Student: How does a binder grip a site where greasy leucines and isoleucines lie beside a cluster of acidic side chains?

Tutor: It has to cover the nonpolar patch while giving the charges suitable partners. That is the problem posed by this target, a carrier domain-containing protein from Streptomyces. All structures and binding effects here are computed, not measured, and may be mistaken.

Student: The target's sequence is: MNSRDDITAVVHDTLNEILKDAEFDPVSFTGAERITDIGFTSLLLARLIIQLEAALGADPFEERYVVSDIRTVDELIDAYRQTLQASAVG

The starting minibinder, our first baseline, is: SDEAKKEVIELLMEKVENAIDEAKKRGEDDEVIAKLQLILDLLEFAEEKLLGKDDEDVVEEALEKAKGVDFTKNLRNAYRFAKDLVKEVMA

Computed backbone of the complex, before any changes:
Amino acid sequence: MNSRDDITAVVHDTLNEILKDAEFDPVSFTGAERITDIGFTSLLLARLIIQLEAALGADPFEERYVVSDIRTVDELIDAYRQTLQASAVG
Amino acid sequence: SDEAKKEVIELLMEKVENAIDEAKKRGEDDEVIAKLQLILDLLEFAEEKLLGKDDEDVVEEALEKAKGVDFTKNLRNAYRFAKDLVKEVMA
């Protein structure tokens, strides 16, 4: 099941899991939050990508997406959604 | 040993840092620079996780595969290698 709502839930949960491990409070995401503002640069970004690939089965940054072009949580979600849809077509 | 594995990962990171410097000198697109930086971030994450892990067989196999990786010519393969290294260290 790869609805946008399902992908959103996985991304939000993964972001908060990583924030919790880094000893930050969980965030109620609206989707407009900037990835770098909530702390996902360098090591945390690397961890996020690995954990999202494990959870969703896709990595947008392997081919089609440039990580510096993805600025917000909603843009991140959309990158995963589009990558999963492309994989389903073949 | 953990010291030997750490040294190999640090050599790989140095190779990627040099590739970043060379790409900037050549005027490569920001996309290339960003990809190399992400590769470096993944290697650094793998090094951090290695320091807390004693599974020598898994890391040794990954490091042996690293000998064949060219971080300057095939960014997709280099990125995939870096991700695989993180996954092996985390497992």

Would L42M with Y79F in the binder be expected to raise or lower binding?

Tutor: Lower it sharply, most likely. Binder Leu42, in helix 2, rests on the target's Ala46 and Ile50. Tyr79, in helix 4, hydrogen-bonds to target Asp59 and lies against Phe61 and Glu62. Phenylalanine cannot make that bond, but no reliable complex emerges, and either change could be responsible.

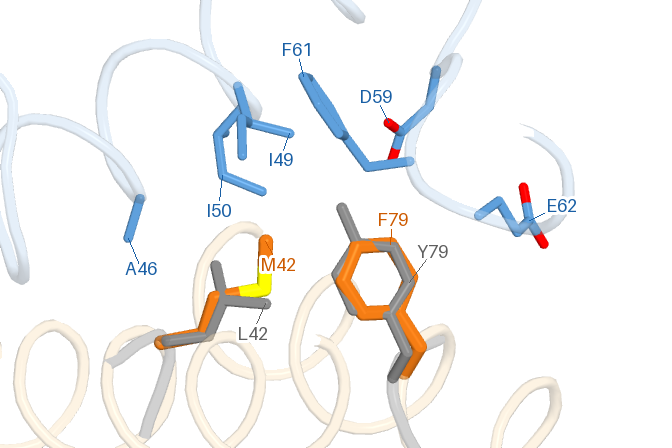
L42M and Y79F near target Ala46, Ile50 and Asp59, with old side chains gray, new ones orange and target residues blue. Dashes in these pictures mark polar contacts in a single prediction; the discussion ignores those that don't recur across predictions.

Student: Is E31W with R76M enhancing, neutral or detrimental?

Tutor: Neutral, by prediction. Tryptophan touches target Val66 as glutamate did, while methionine stays against target Glu63 without arginine's salt bridge. Binder Ala34 and Lys35 gain contact with Val66, and Lys35 swaps a backbone hydrogen bond from target Glu62 to Tyr65. Gains and losses may cancel.

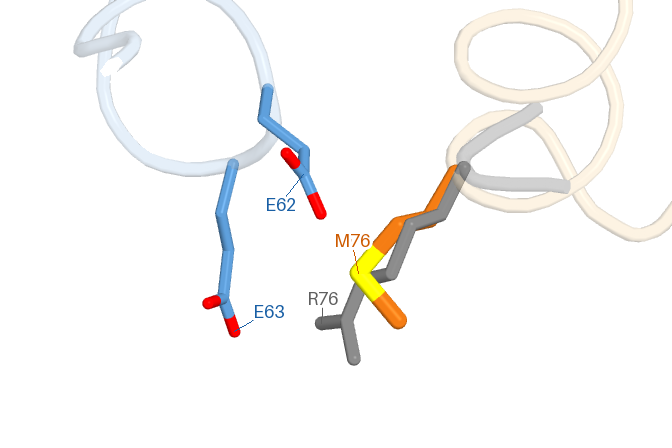
R76M beside target Glu62 and Glu63.

Student: Good or bad for binding: K83R?

Tutor: Bad, the modelling says. Lysine in helix 4 lies on target Ile50 and forms salt bridges with Glu53, Asp59 and Glu62. Arginine keeps the charge but loses the Glu53 bridge and the packing against Asp59, so its broader tip probably fits less well.

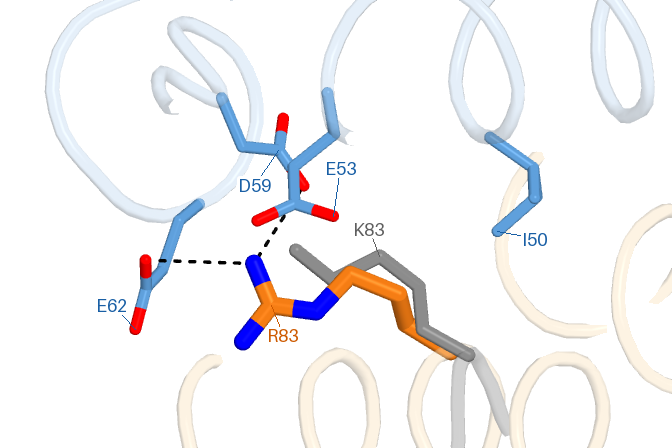
K83R among target Ile50, Glu53, Asp59 and Glu62.

Student: How does L63Q rate for affinity: positive, negative or null?

Tutor: Positive, most likely, and it becomes the baseline. Neither side chain at this helix 3 position steadily touches the target, so the contacts don't explain the gain.

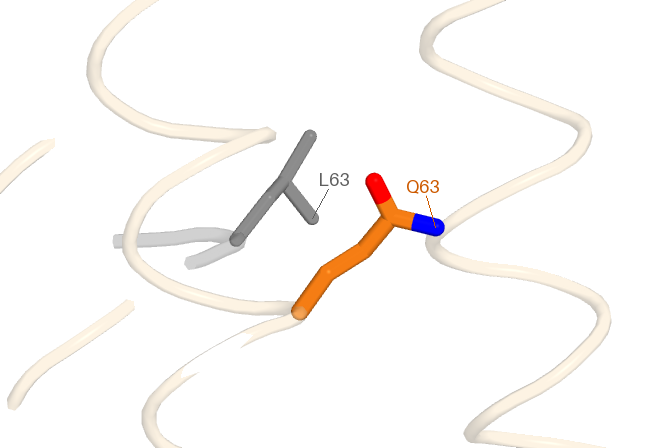
L63Q, with no target residue close enough to draw.

Student: Does binding get worse or better with D41V and Y79K?

Tutor: Much worse, in the prediction, with no dependable binding arrangement. Valine cannot reproduce binder Asp41's hydrogen bond to target Ser42. Lysine might seem suited to target Asp59, but it lacks Tyr79's flat packing surface. Either loss could matter.

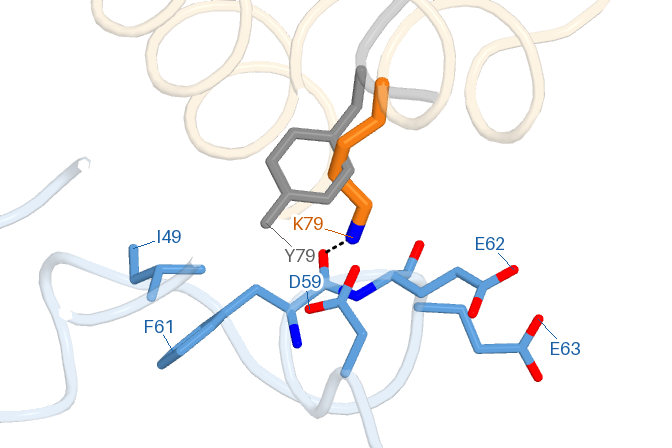
Y79K near target Asp59, Phe61 and Glu62.

Student: Should E44Q with K87A raise or lower binding?

Tutor: Lower it, most likely. Glutamine only grazes target Leu43, where glutamate packed, and alanine gives up Lys87's salt bridge to target Glu53. The missing bridge is a plausible cause, though this pair cannot isolate it.

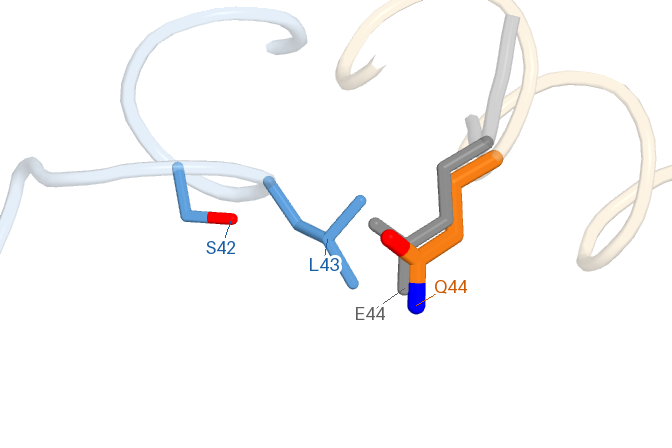
E44Q beside target Ser42 and Leu43.

Student: How would you classify L42G with K83T?

Tutor: Strongly detrimental, as computed; no convincing complex forms. Glycine removes the side chain covering target Ala46 and Ile50 and tends to loosen helices. Threonine is short and uncharged, a poor replacement for Lys83's reach into the target's acids.

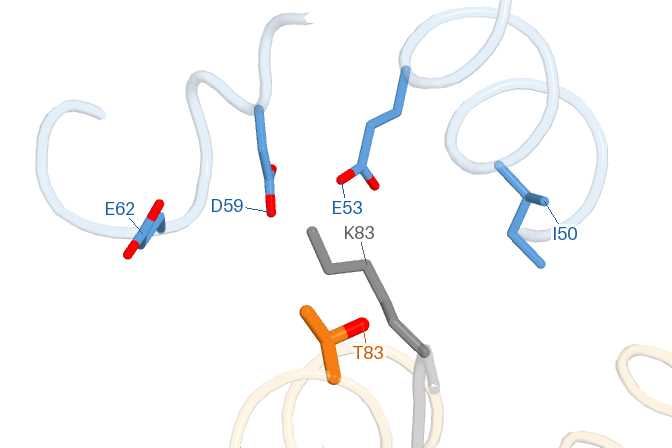
K83T near target Ile50, Glu53, Asp59 and Glu62.

Student: Is E31A with E44K good or bad?

Tutor: Good, by prediction, and both enter the baseline. Alanine keeps the contact with target Val66 while removing a negative charge near target Asp69. Lys44 only brushes target Leu43, and binder Leu38 gains contact with target Val67. Less repulsion from an acidic surface may help, but neither change earns the credit alone.

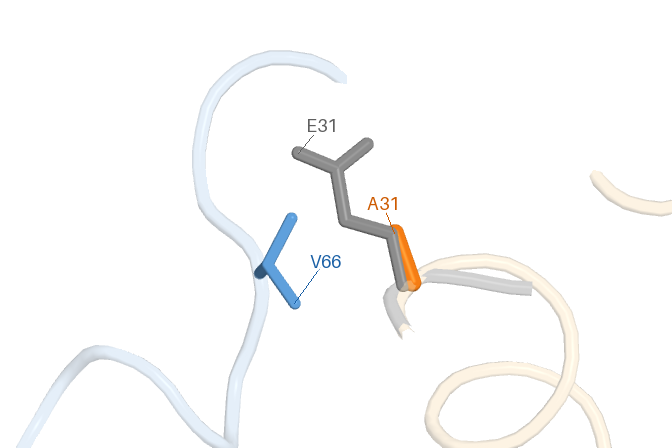
E31A beside target Val66.

Student: Positive, negative or null for F45Y with R76K?

Tutor: Null, most likely, so the baseline stands. Tyrosine lies against target Arg47 as phenylalanine did, and lysine preserves the salt bridge to target Glu63. Both keep the existing chemistry.

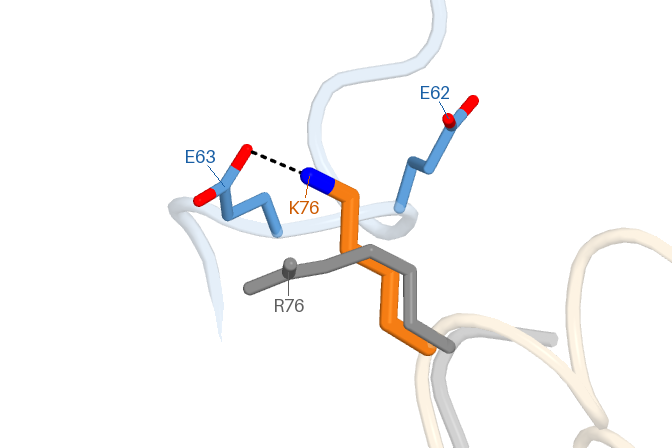
R76K beside target Glu62 and Glu63.

Student: Is binding worse or better with L42W?

Tutor: Far worse, the predictions say. Tryptophan retains target Ala46 and Ile50, reaches Ile49 and hydrogen-bonds to Ala46's backbone. Yet binder Ala31, Leu38 and Arg76 lose their packing on target Val66, Val67 and Glu63, respectively. The large ring probably wedges the surfaces apart, outweighing its local gains.

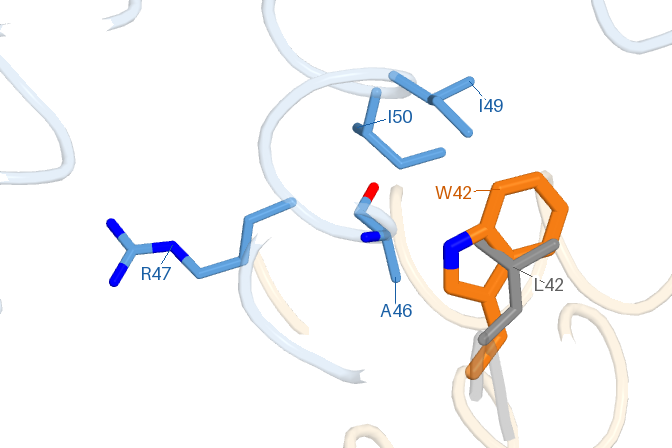
L42W among target Ala46, Arg47, Ile49 and Ile50.

Student: Would K83E with K87R be expected to raise or lower binding?

Tutor: Lower it greatly, with no trustworthy placement on the target. Arginine retains the charge that Lys87 offered target Glu53, but Glu83 puts an acid where lysine bridged Glu53, Asp59 and Glu62. Repulsion is the likely explanation, though the changes aren't separated.

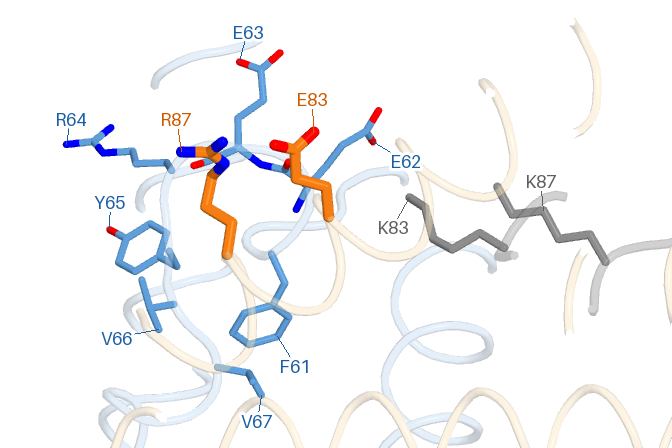
K83E and K87R laid onto the baseline's pose, with target Phe61 through Val67 drawn.

Student: Enhancing, neutral or detrimental: L38V with R80Y?

Tutor: Detrimental, as modelled. In helix 2, the shorter valine still meets target Val67 but no longer reaches Ile49. In helix 4, tyrosine replaces a salt bridge to target Glu62 with a hydrogen bond and packing. Either trade may cost binding.

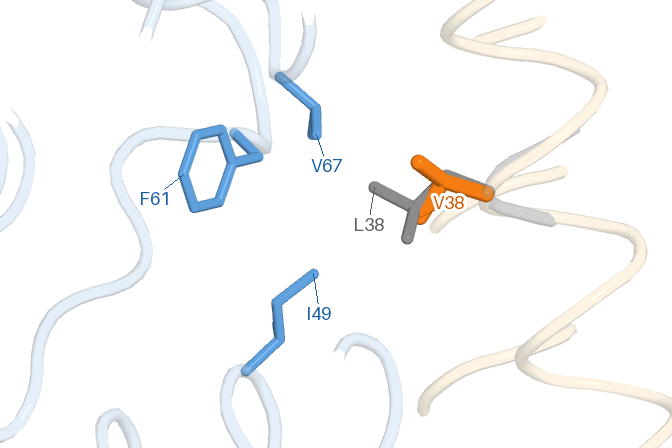
L38V near target Ile49, Phe61 and Val67.

Student: And K87Y, good or bad?

Tutor: Most likely neither. Tyrosine loses the salt bridge to target Glu53, but hydrogen-bonds to it and settles against both Glu53 and Ile50. That appears to be a fair exchange, and the baseline keeps lysine.

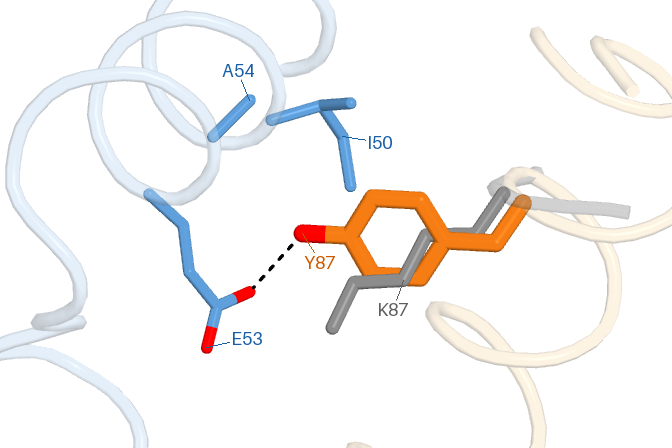
K87Y beside target Ile50, Glu53 and Ala54.

Student: How do you rate Y79H with K87E?

Tutor: Strongly negative in the prediction, which finds no settled complex. Histidine is shorter than tyrosine and may not reach target Asp59, while glutamate would repel target Glu53, lysine's former partner. Both could contribute.

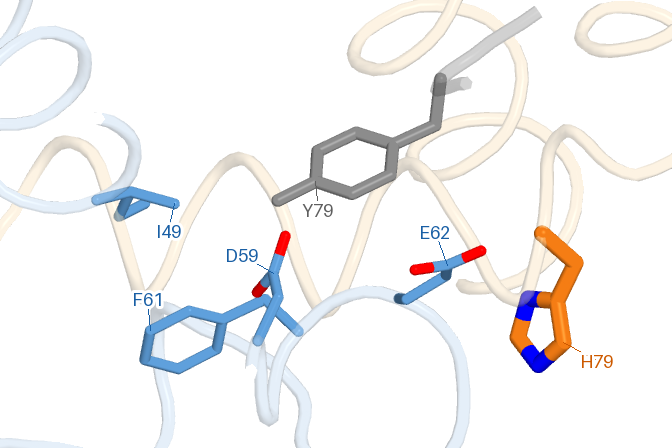
Y79H laid onto the baseline's pose, near target Asp59, Phe61 and Glu62.

Student: Worse or better with L42D and F45W?

Tutor: Much worse, most likely, and the binder's position becomes uncertain. Aspartate would bury a charge against the target's nonpolar Ala46 and Ile50, which is usually costly. Tryptophan adds bulk where Phe45 met target Arg47, but its own effect is unknown.

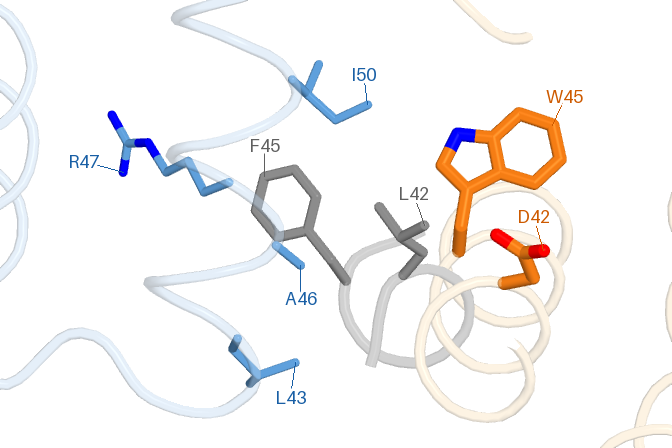
L42D and F45W laid onto the baseline's pose, near target Leu43, Ala46, Arg47 and Ile50.

Student: Should F45Y with M90L raise or lower binding?

Tutor: Raise it, most likely, and both carry forward. Tyrosine keeps the ring against target Arg47, and leucine in helix 4 only skims target Ile50, as methionine did. These contacts offer no explanation. F45Y was neutral alongside R76K, which hints at a role for M90L without proving one.

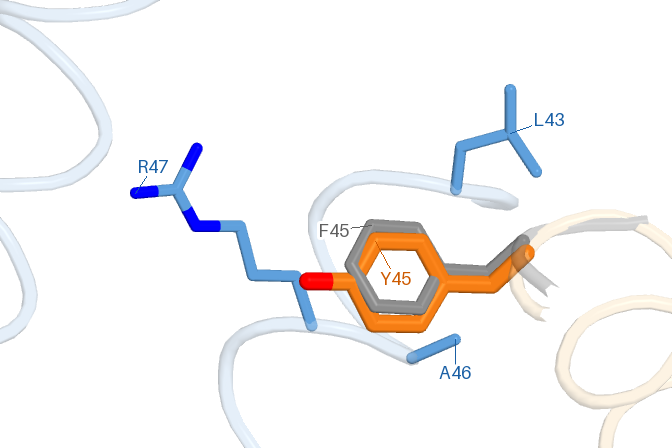
F45Y beside target Leu43, Ala46 and Arg47.

Student: Which class does Y45A with Y79E fall into?

Tutor: Severely detrimental, by prediction, leaving no credible complex. Alanine strips away the ring on target Arg47, and glutamate replaces tyrosine's hydrogen-bond donor with a negative charge near target Asp59 and Glu62. The blame cannot be divided.

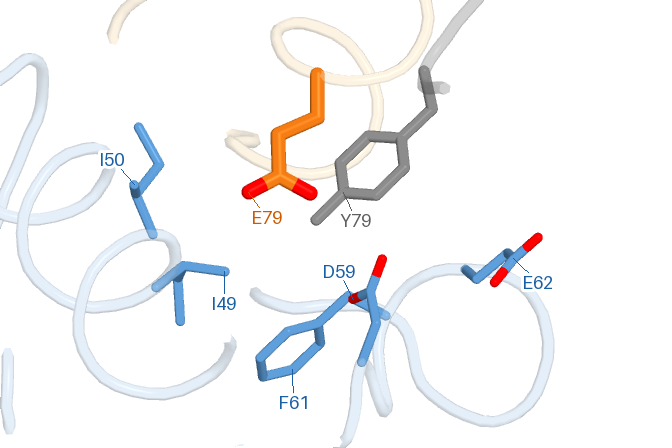
Y79E near target Asp59, Phe61 and Glu62.

Student: Good or bad for binding: K35H?

Tutor: Bad, as computed. From helix 2, lysine hydrogen-bonds to the backbone of target Phe61 and Glu62, whereas histidine scarcely reaches Phe61. Binder Arg80 gains a salt bridge to target Glu63 and Lys83 gains packing on target Glu53, but these apparently don't compensate.

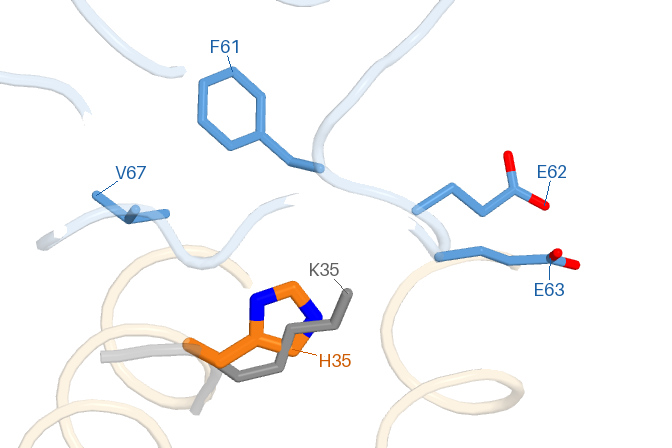
K35H near target Phe61, Glu62, Glu63 and Val67.

Student: Is L42F positive, negative or null?

Tutor: Null, most likely, so leucine stays. Phenylalanine covers target Ala46 and Ile50 and adds Ile49, while binder Lys83 loses its packing on target Asp59. There seems to be room for this ring, though not for tryptophan's larger one.

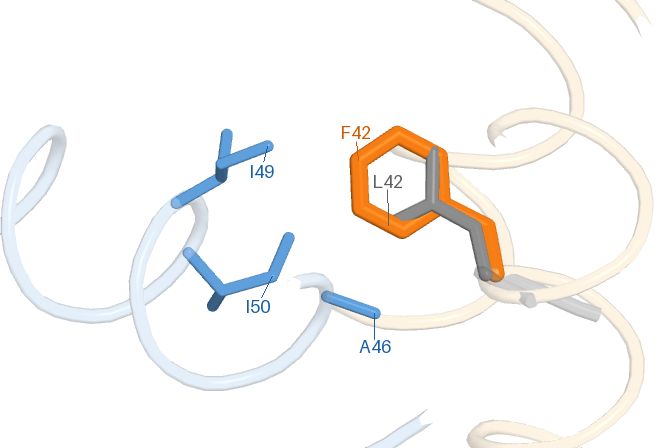
L42F against target Ala46, Ile49 and Ile50.

Student: Which design comes out best overall?

Tutor: The one carrying L63Q, E31A, E44K, F45Y and M90L. It is predicted to bind far better than the start, with a confidently modelled interface.

Its sequence is: SDEAKKEVIELLMEKVENAIDEAKKRGEDDAVIAKLQLILDLLKYAEEKLLGKDDEDVVEEAQEKAKGVDFTKNLRNAYRFAKDLVKEVLA

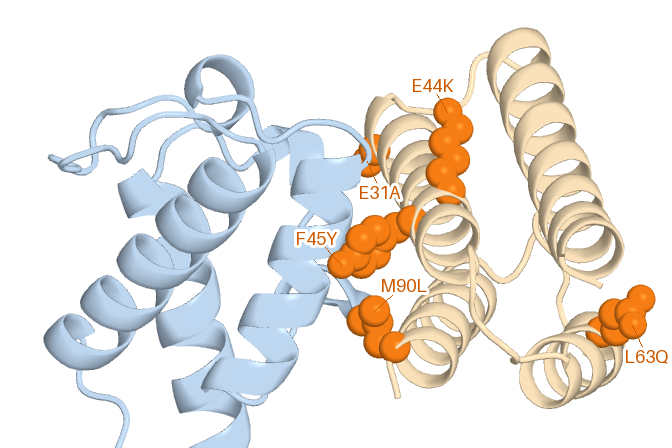
The final complex, with the target pale blue, the binder pale orange and changed side chains as orange spheres.

Student: What does this target want from a binder?

Tutor: The predictions favor nonpolar cover from helix 2: Leu38 on the target's Leu45, Ile49 and Val67, and leucine or phenylalanine at binder position 42 on Ala46 and Ile50. Around that, the best design sets Ala31 by target Val66, Asp41 by Ser42 and an aromatic ring at position 45 by Arg47.

The target's acidic side favors long, positive side chains. The clearest cases are binder Lys83, among the acids, and Lys35, reaching the backbone. Arg76 and Arg80 add salt bridges, and position 87 accepts lysine or tyrosine. Tyr79 looks worth keeping, since every variant replacing it fares far worse, though always with a second change.

The predictions argue against acids facing the target's acids, against tryptophan and probably glycine or aspartate at binder position 42, and against assuming that arginine can stand in for Lys83.